# Designing a minibinder against a Giardia trafficking protein

The target is a trafficking protein particle complex subunit from Giardia intestinalis, or possibly one domain of it.

Target sequence: MPPLQFYVYRRSGALLYFRAFEHADDAPMDMLAGLLFALRRSSVALTPGEDARLEFFKTDTYTCHIYETASGYWFVFLTRPESKPLSDELQAIYRDIFVPTVVKNLEWIPATSFQNNEAFTHALDLVVKNMPD

Its site comprises helical residues from Met31 to Leu46, a strand from Phe56 to Lys58, and nearby loops. The binder has 68 residues and faces this site with two helices, a loop and a short strand.

Starting binder: MSEEEEEEFLRPLEEFDEIMMAIVELVEKIFEKNPNKNGIEIPEEDARQLGMLAKKLMEIIKEAEKKR

Predicted starting complex, target first:
């Protein structure tokens, strides 16, 4: 099944980019950021000295897939619950789309919104269109 | 510096601590049911509760940063 939505957050919770592909889902953007923040902070508190990163969480109505970069960005897909993990795909989006189109854009101020970056959006749309069912 | 001003300053910190404790307790129960730490299942009701608690926490932090 294809993803429903894609998000990029800073670890602090600020939304830098959003794209809906097929349907608006019930998960609000602010609640999703809060949920990711809570899970990340609690995971650190409950497993001190361990640097394991949550790759996904699943509810009855959706699966949220997460890739956290070393520089403190969260790359997020929201999918239907039955989707397989997409952490590797998110890592590829970071490496092959975000770095070339956003990081190497001389006009972009790091850690700020890139919502209007058309090169990123075009490349993202192609990747999502070509994902297997 | 008045003692009333100190108490008013400390009250948001107490609220922050209460919310953070609620979050940790809920996450702890979720992790107990999920031995695979890379991927977890969260009942939708718990995911909503976590999201709301975390939103309140972010609002408290934002208000504290607006001090002037």
């Amino acid at each position: 099944m294809p993803p429903l939505q894609f998000y990029v957050y800073r670890r602090s919770g600020a939304l830098l980019y959003f794209r809906a592909f097929e349907h608006a889902d019930d998960a609000p953007m602010d609640m999703l950021a809060g949920l990711l923040f809570a899970l990340r902070r609690s995971s650190v508190a409950l497993t001190p000295g361990e640097d394991a990163r949550l790759e996904f969480f699943k509810t009855d109505t959706y699966t949220c897939h997460i890739y956290e970069t070393a520089s403190g960005y969260w790359f997020v897909f929201l999918t239907r619950p039955e989707s397989k993990p997409l952490s590797d795909e998110l890592q590829a989006i970071y490496r092959d789309i975000f770095v070339p189109t956003v990081v190497k854009n001389l006009e972009w101020i790091p850690a700020t919104s890139f919502q209007n970056n058309e090169a990123f959006t075009h490349a993202l749309d192609l990747v999502v269109k070509n994902m297997p069912d | 510096m008045s003692e009333e001003e100190e108490e008013e300053f400390l009250r948001p910190l107490e609220e922050f601590d209460e919310i953070m404790m609620a979050i940790v307790e809920l996450v702890e129960k979720i992790f107990e049911k999920n031995p695979n730490k890379n991927g977890i299942e969260i009942p939708e009701e718990d995911a909503r509760q976590l999201g709301m608690l975390a939103k309140k926490l972010m609002e408290i932090i934002k208000e504290a940063e607006k001090k002037r």

All structures here are computed, and every binding outcome is judged from those models rather than measured. Each variant is made from, and compared with, the best design so far.

## The binder's helices

Problem: What does Glu28Ala do in the first helix?

Solution: It is predicted to strengthen binding and is carried forward. Alanine still touches target Leu46, and removing a charge beside that leucine may help the helix settle. Binder Val24 gains target Ser42 and Leu46, and binder Met20 gains target Arg41, although binder Glu44 stops packing on target Thr61.

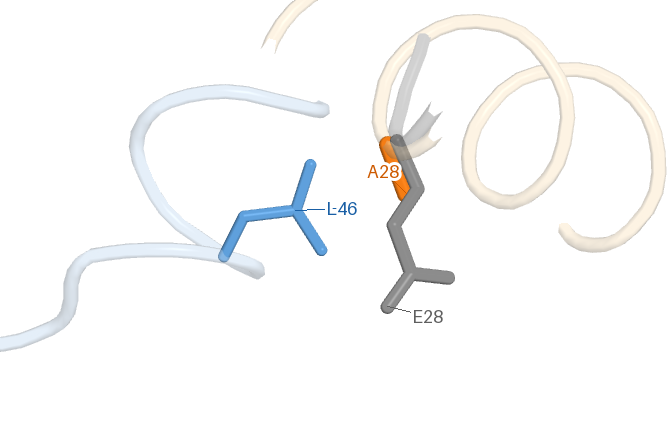
Glu28Ala beside target Leu46, with the old side chain gray, the new one orange and the target blue. Only one of the repeated predictions is pictured each time, with dashes for its possible hydrogen bonds; only those that persist from model to model count as bonds in the text.

Problem: How does Phe31Leu+Met58Glu fare, with one mutation in each helix?

Solution: Predicted binding is reduced. Binder Phe31 covers target Ser43 and Leu46, whereas the smaller leucine reaches only Leu46. Glutamate at 58 loses methionine's faint contacts. Either mutation could be responsible.

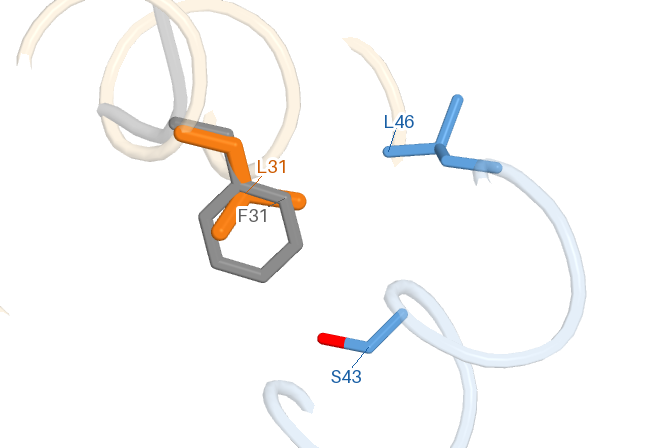
Phe31Leu with target Ser43 and Leu46.

## The strand and its flanks

Problem: What follows from Ile40Asn in the binder's strand?

Solution: It is predicted to be severely damaging, and no reliable complex emerges. The isoleucine packs against target Leu54 and Phe57 while its backbone hydrogen-bonds to target Phe56 and Lys58. A polar amide probably suits this greasy spot poorly.

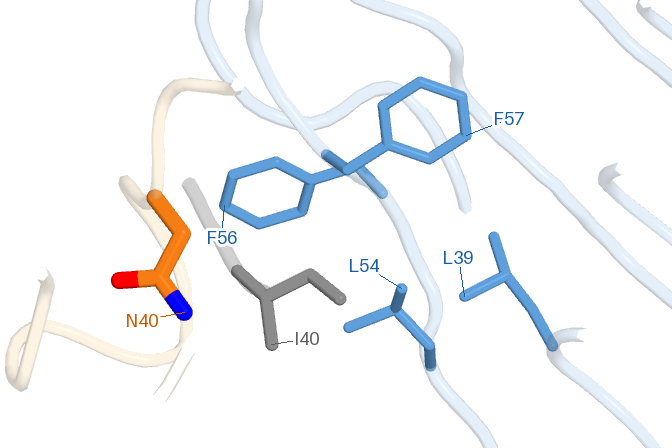
Ile40Asn with target Leu39, Leu54, Phe56 and Phe57.

Problem: What about Asn38Lys+Glu44Gln+Leu50His, on either side of the strand?

Solution: The combination is expected to hurt greatly. Beforehand, binder Asn38 makes backbone hydrogen bonds with target Glu55 and Phe56, binder Glu44 lies near the like-charged target Asp60, and binder Leu50 rests on target Leu35. The variant cannot be placed with confidence, so the cause stays unresolved.

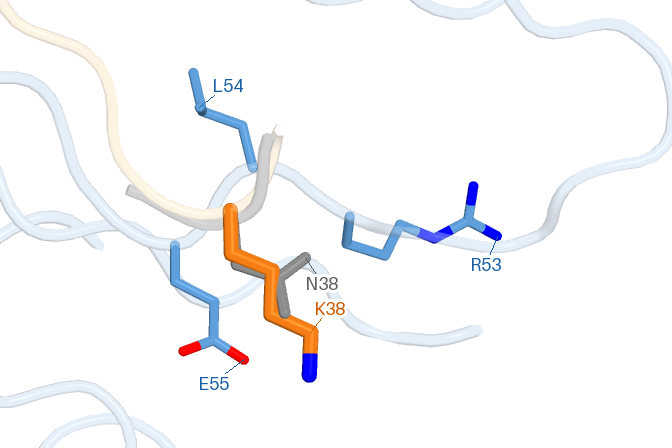
Asn38Lys with target Arg53, Leu54 and Glu55.

Problem: How does the second helix respond to Ala47Trp+Gly51Met?

Solution: The pair is predicted to weaken binding. The original small residues only graze the target. Tryptophan now packs on target Leu35, Phe57 and Thr59, and methionine on target Pro28 and Met31. Binder Val24 loses target Leu46, so the bulk may shift the binder, but the added contacts do not explain the decline.

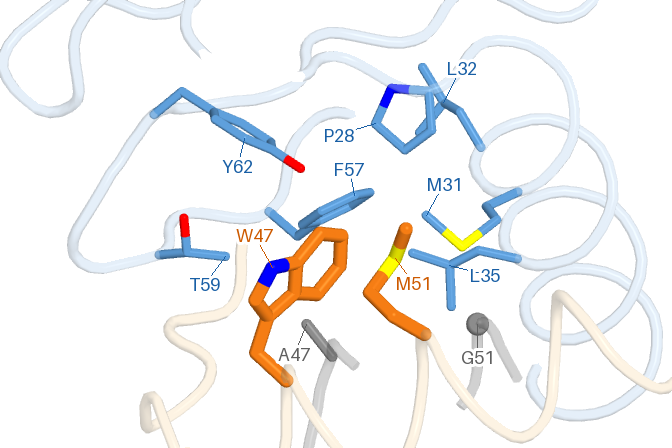
Ala47Trp+Gly51Met amid target Pro28, Met31, Leu35, Phe57 and Thr59.

Problem: What happens with Ile42Arg, further along the strand?

Solution: It is predicted to impair binding sharply, leaving the binder's position uncertain. The isoleucine lies against target Leu39 and Phe57, with its backbone bonded to target Lys58. Burying a long, charged side chain there is probably costly.

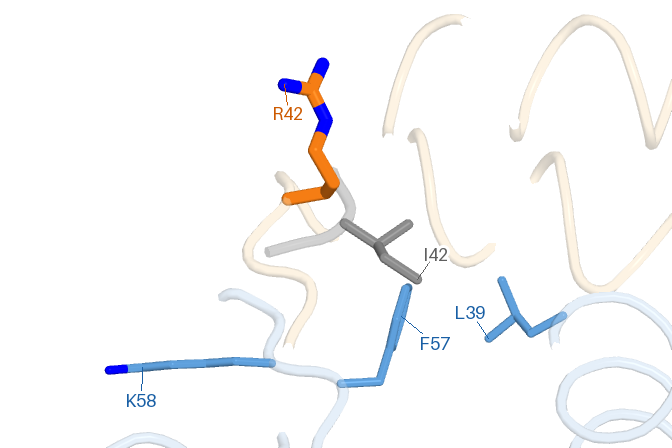
Ile42Arg with target Leu39, Phe57 and Lys58.

## The edges of the interface

Problem: What is the effect of Phe16Tyr+Leu57Ile in the two helices?

Solution: Predicted binding is essentially unchanged, and the pair is not kept. Where phenylalanine only brushes target Arg41, tyrosine hydrogen-bonds to it and packs on target Phe37. Binder residue 57 touches Phe37 either way. The extra hydrogen bond brings no evident net gain.

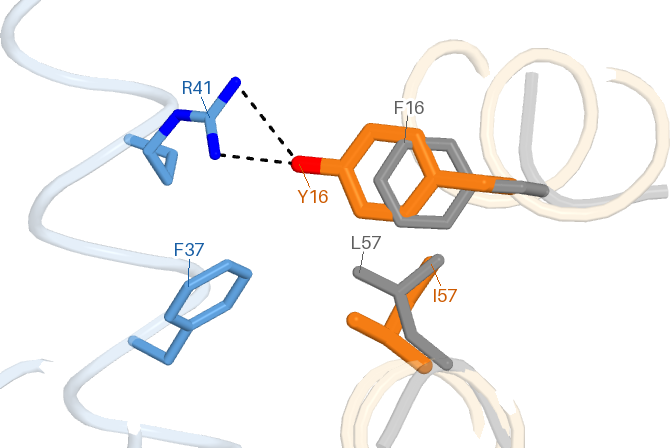
Phe16Tyr+Leu57Ile with target Phe37 and Arg41.

Problem: How does Lys37Tyr fare in the binder's loop?

Solution: It is expected to hurt. Lysine scarcely meets target Leu54, while tyrosine packs on target Thr47. However, binder Val24 and Val27 lose target Leu46, and Val24 also loses target Ser42, suggesting that the ring displaces the first helix.

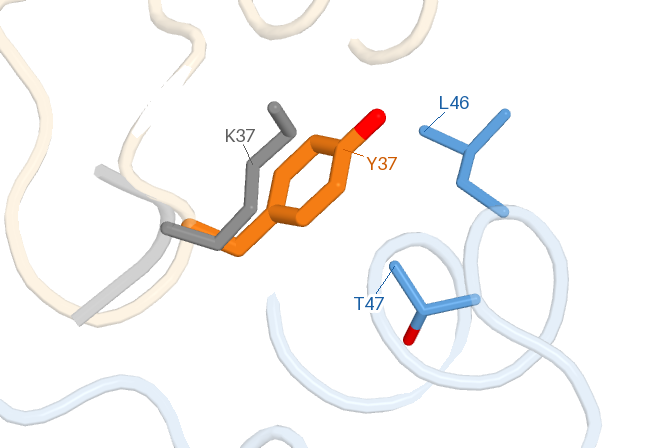
Lys37Tyr with target Leu46 and Thr47.

## Where strand and helices meet the target

Problem: What comes of Ile23Met+Gly39Val+Ile40Trp?

Solution: Predicted binding is greatly reduced, with no dependable model of the complex. Binder Ile23 originally touches target Ala38, and binder Gly39 skims target Leu54 and Phe56. Tryptophan may overfill the space that binder Ile40 occupies beside target Leu54 and Phe57, though its effect is not isolated.

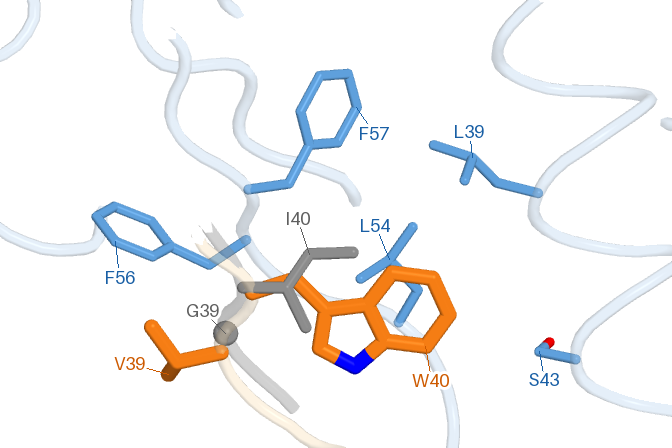
Gly39Val+Ile40Trp with target Leu39, Leu54, Phe56 and Phe57.

Problem: And Val27Glu+Glu41Lys+Ala54Leu, spread over both helices and the strand?

Solution: This is predicted to be highly damaging, and yields no trustworthy placement. Each mutation carries a plausible cost. Glutamate replaces a valine lying on target Leu39, Ser42 and Leu46. Lysine puts a like charge beside target Lys58, and leucine adds bulk where alanine meets target Gly34.

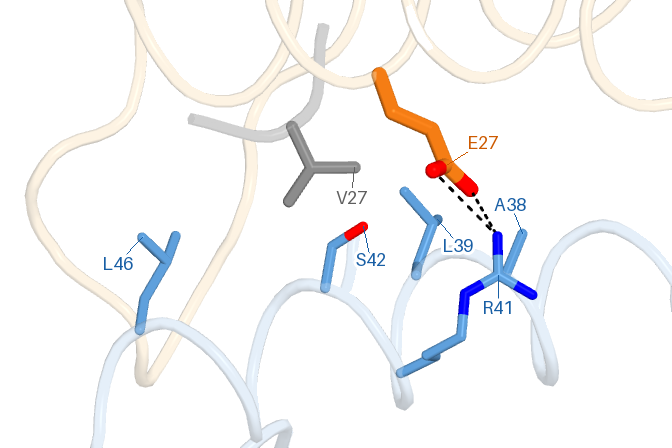
Val27Glu with target Leu39, Ser42 and Leu46.

Problem: What does Leu50Gln do in the second helix?

Solution: It is predicted to weaken binding, and the binding mode becomes uncertain. The binder's leucine packs on target Leu35, a hydrophobic pairing that polar glutamine probably cannot replace.

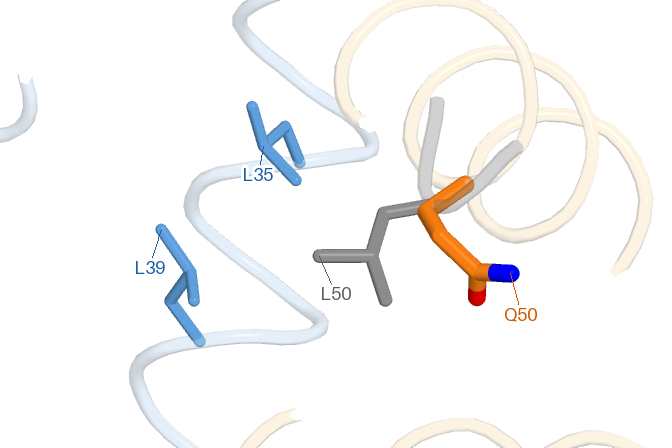
Leu50Gln with target Leu35 and Leu39.

Problem: What is the result of Gly39Tyr in the strand?

Solution: It is predicted to impair binding. Glycine makes little contact, whereas tyrosine packs on target Phe56 and Pro85, but binder Asn38 stops packing on target Glu55. The ring may disturb the adjoining loop.

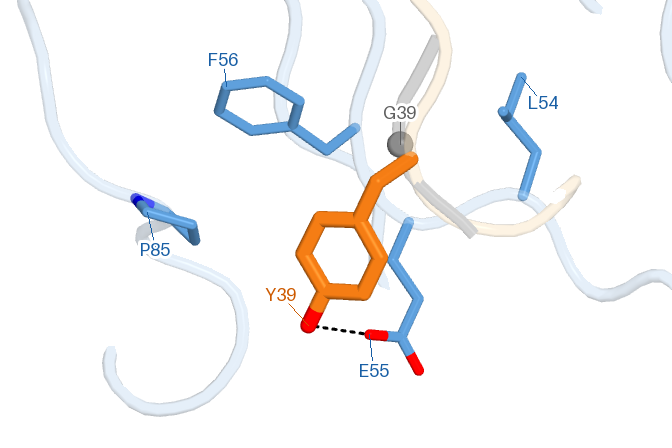
Gly39Tyr with target Glu55, Phe56 and Pro85.

Problem: How does Val24Ser+Ile40Leu+Ile42Lys turn out?

Solution: It is expected to hurt badly, and no convincing complex forms. Serine replaces a valine that packs on target Ser42 and Leu46, while residue 40 stays hydrophobic. Lysine beside target Leu39 and Phe57 is a likely culprit, since arginine alone at that position also causes a large predicted loss.

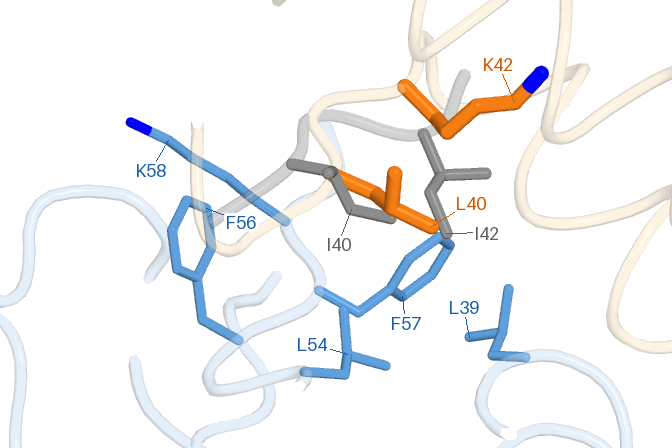
Ile40Leu+Ile42Lys with target Leu39, Leu54, Phe57 and Lys58.

Problem: What about Phe31Gln+Glu41Leu+Ile42Met, in the first helix and strand?

Solution: Predicted binding is reduced. Glutamine loses target Ser43 and hardly reaches target Leu46. Leucine keeps target Lys58 and adds target Phe56, while methionine keeps target Phe57 but loses target Leu39. Binder Asn38 also gives up its backbone bond to Phe56. These losses may together outweigh the gain.

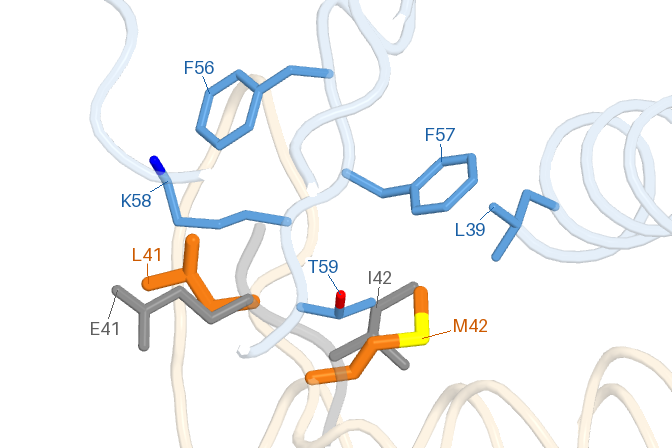
Glu41Leu+Ile42Met with target Leu39, Phe56, Phe57 and Lys58.

Problem: What does Ile40Leu+Ala54Gly do in the strand and second helix?

Solution: It is predicted to improve binding greatly, and both mutations are kept. Leucine retains target Leu54 and the backbone bonds, though not the packing on target Phe57. Glycine only skims target Gly34, which alanine packs against. Removing the methyl group may let the helix settle closer, as binder Lys55, Met58 and Ile61 gain target Asp30, Ala33 and Phe37, respectively. Neither mutation is tested alone.

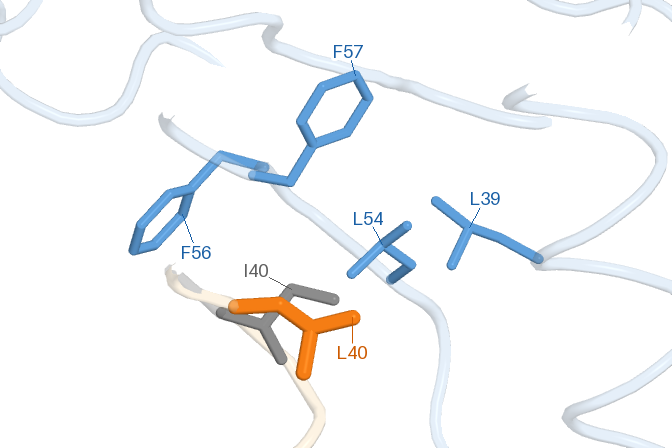
Ile40Leu with target Leu39, Leu54, Phe56 and Phe57.

## Around the paired strands

Problem: What follows from Ala28Pro+Leu40Met+Glu44Arg?

Solution: The set is predicted to weaken binding greatly. Methionine adds packing on target Phe57, and arginine trades a hydrogen bond to target Thr61 for a salt bridge with target Asp60. Proline still touches target Leu46, but binder Met20, Ile23 and Val24 each lose a contact. Proline may distort that helix, as it cannot donate a backbone hydrogen bond.

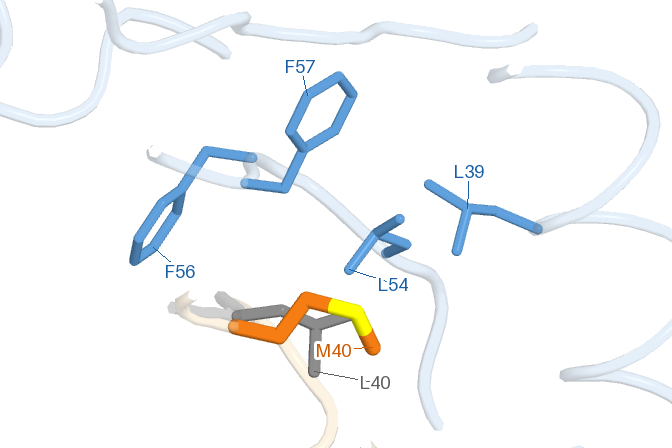
Leu40Met with target Leu39, Leu54, Phe56 and Phe57.

Problem: How does Asn38Thr+Gly39Arg+Lys55Asn fare, in the loop, strand and second helix?

Solution: It is predicted to be advantageous, and all three mutations are retained. Threonine preserves the backbone bonds and adds packing on target Ala52 and Arg53. Arginine, replacing a glycine with little contact, forms a salt bridge with target Glu55 and packs on target Phe56. Asparagine swaps lysine's packing on target Asp30 for hydrogen bonds to the backbone of Asp30 and Gly34. Any of these could contribute.

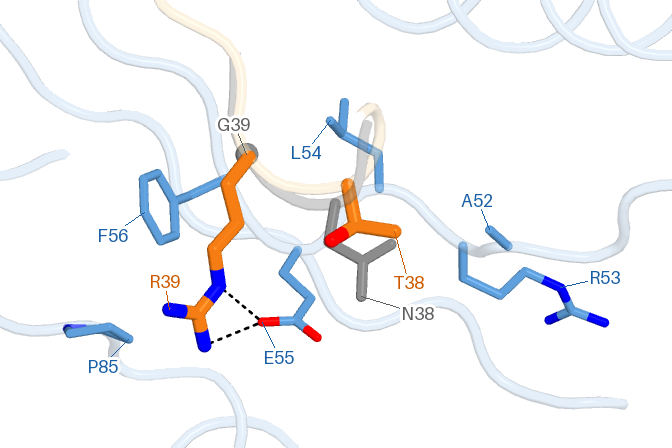
Asn38Thr+Gly39Arg with target Ala52, Arg53, Glu55 and Phe56.

## The whole interface

The best design overall carries Glu28Ala+Asn38Thr+Gly39Arg+Ile40Leu+Ala54Gly+Lys55Asn. Its interface is modelled with confidence, and its predicted binding is far stronger than the starting design's.

Final binder: MSEEEEEEFLRPLEEFDEIMMAIVELVAKIFEKNPNKTRLEIPEEDARQLGMLGNKLMEIIKEAEKKR

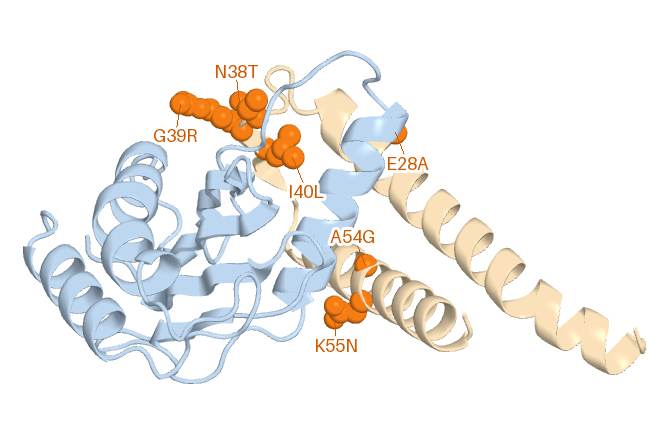
The final complex, with the target pale blue, the binder pale orange and the changed side chains as orange spheres.

The predictions favor a binder whose residues 38, 40 and 42 pair through their backbone with target Glu55, Phe56 and Lys58. Binder positions 40 and 42 suit aliphatic side chains, here leucine and isoleucine, against target Leu39, Leu54 and Phe57. Binder Leu50 is best kept hydrophobic against target Leu35.

In the binder's first helix, the models favor nonpolar Val24, Val27, Ala28 and Phe31 around target Leu46. In its second, Leu57, Met58 and Ile61 cover target Phe37. As parts of combinations, glycine at binder position 54, threonine at 38, arginine at 39 and asparagine at 55 are also favored.

The predictions argue against polar or charged residues at binder positions 40, 42 and 50, and against tyrosine at 37 or 39. With less certainty, they disfavor added bulk at 47 and 51 and proline at 28. A new contact is no guarantee of better predicted binding, especially when others are lost elsewhere.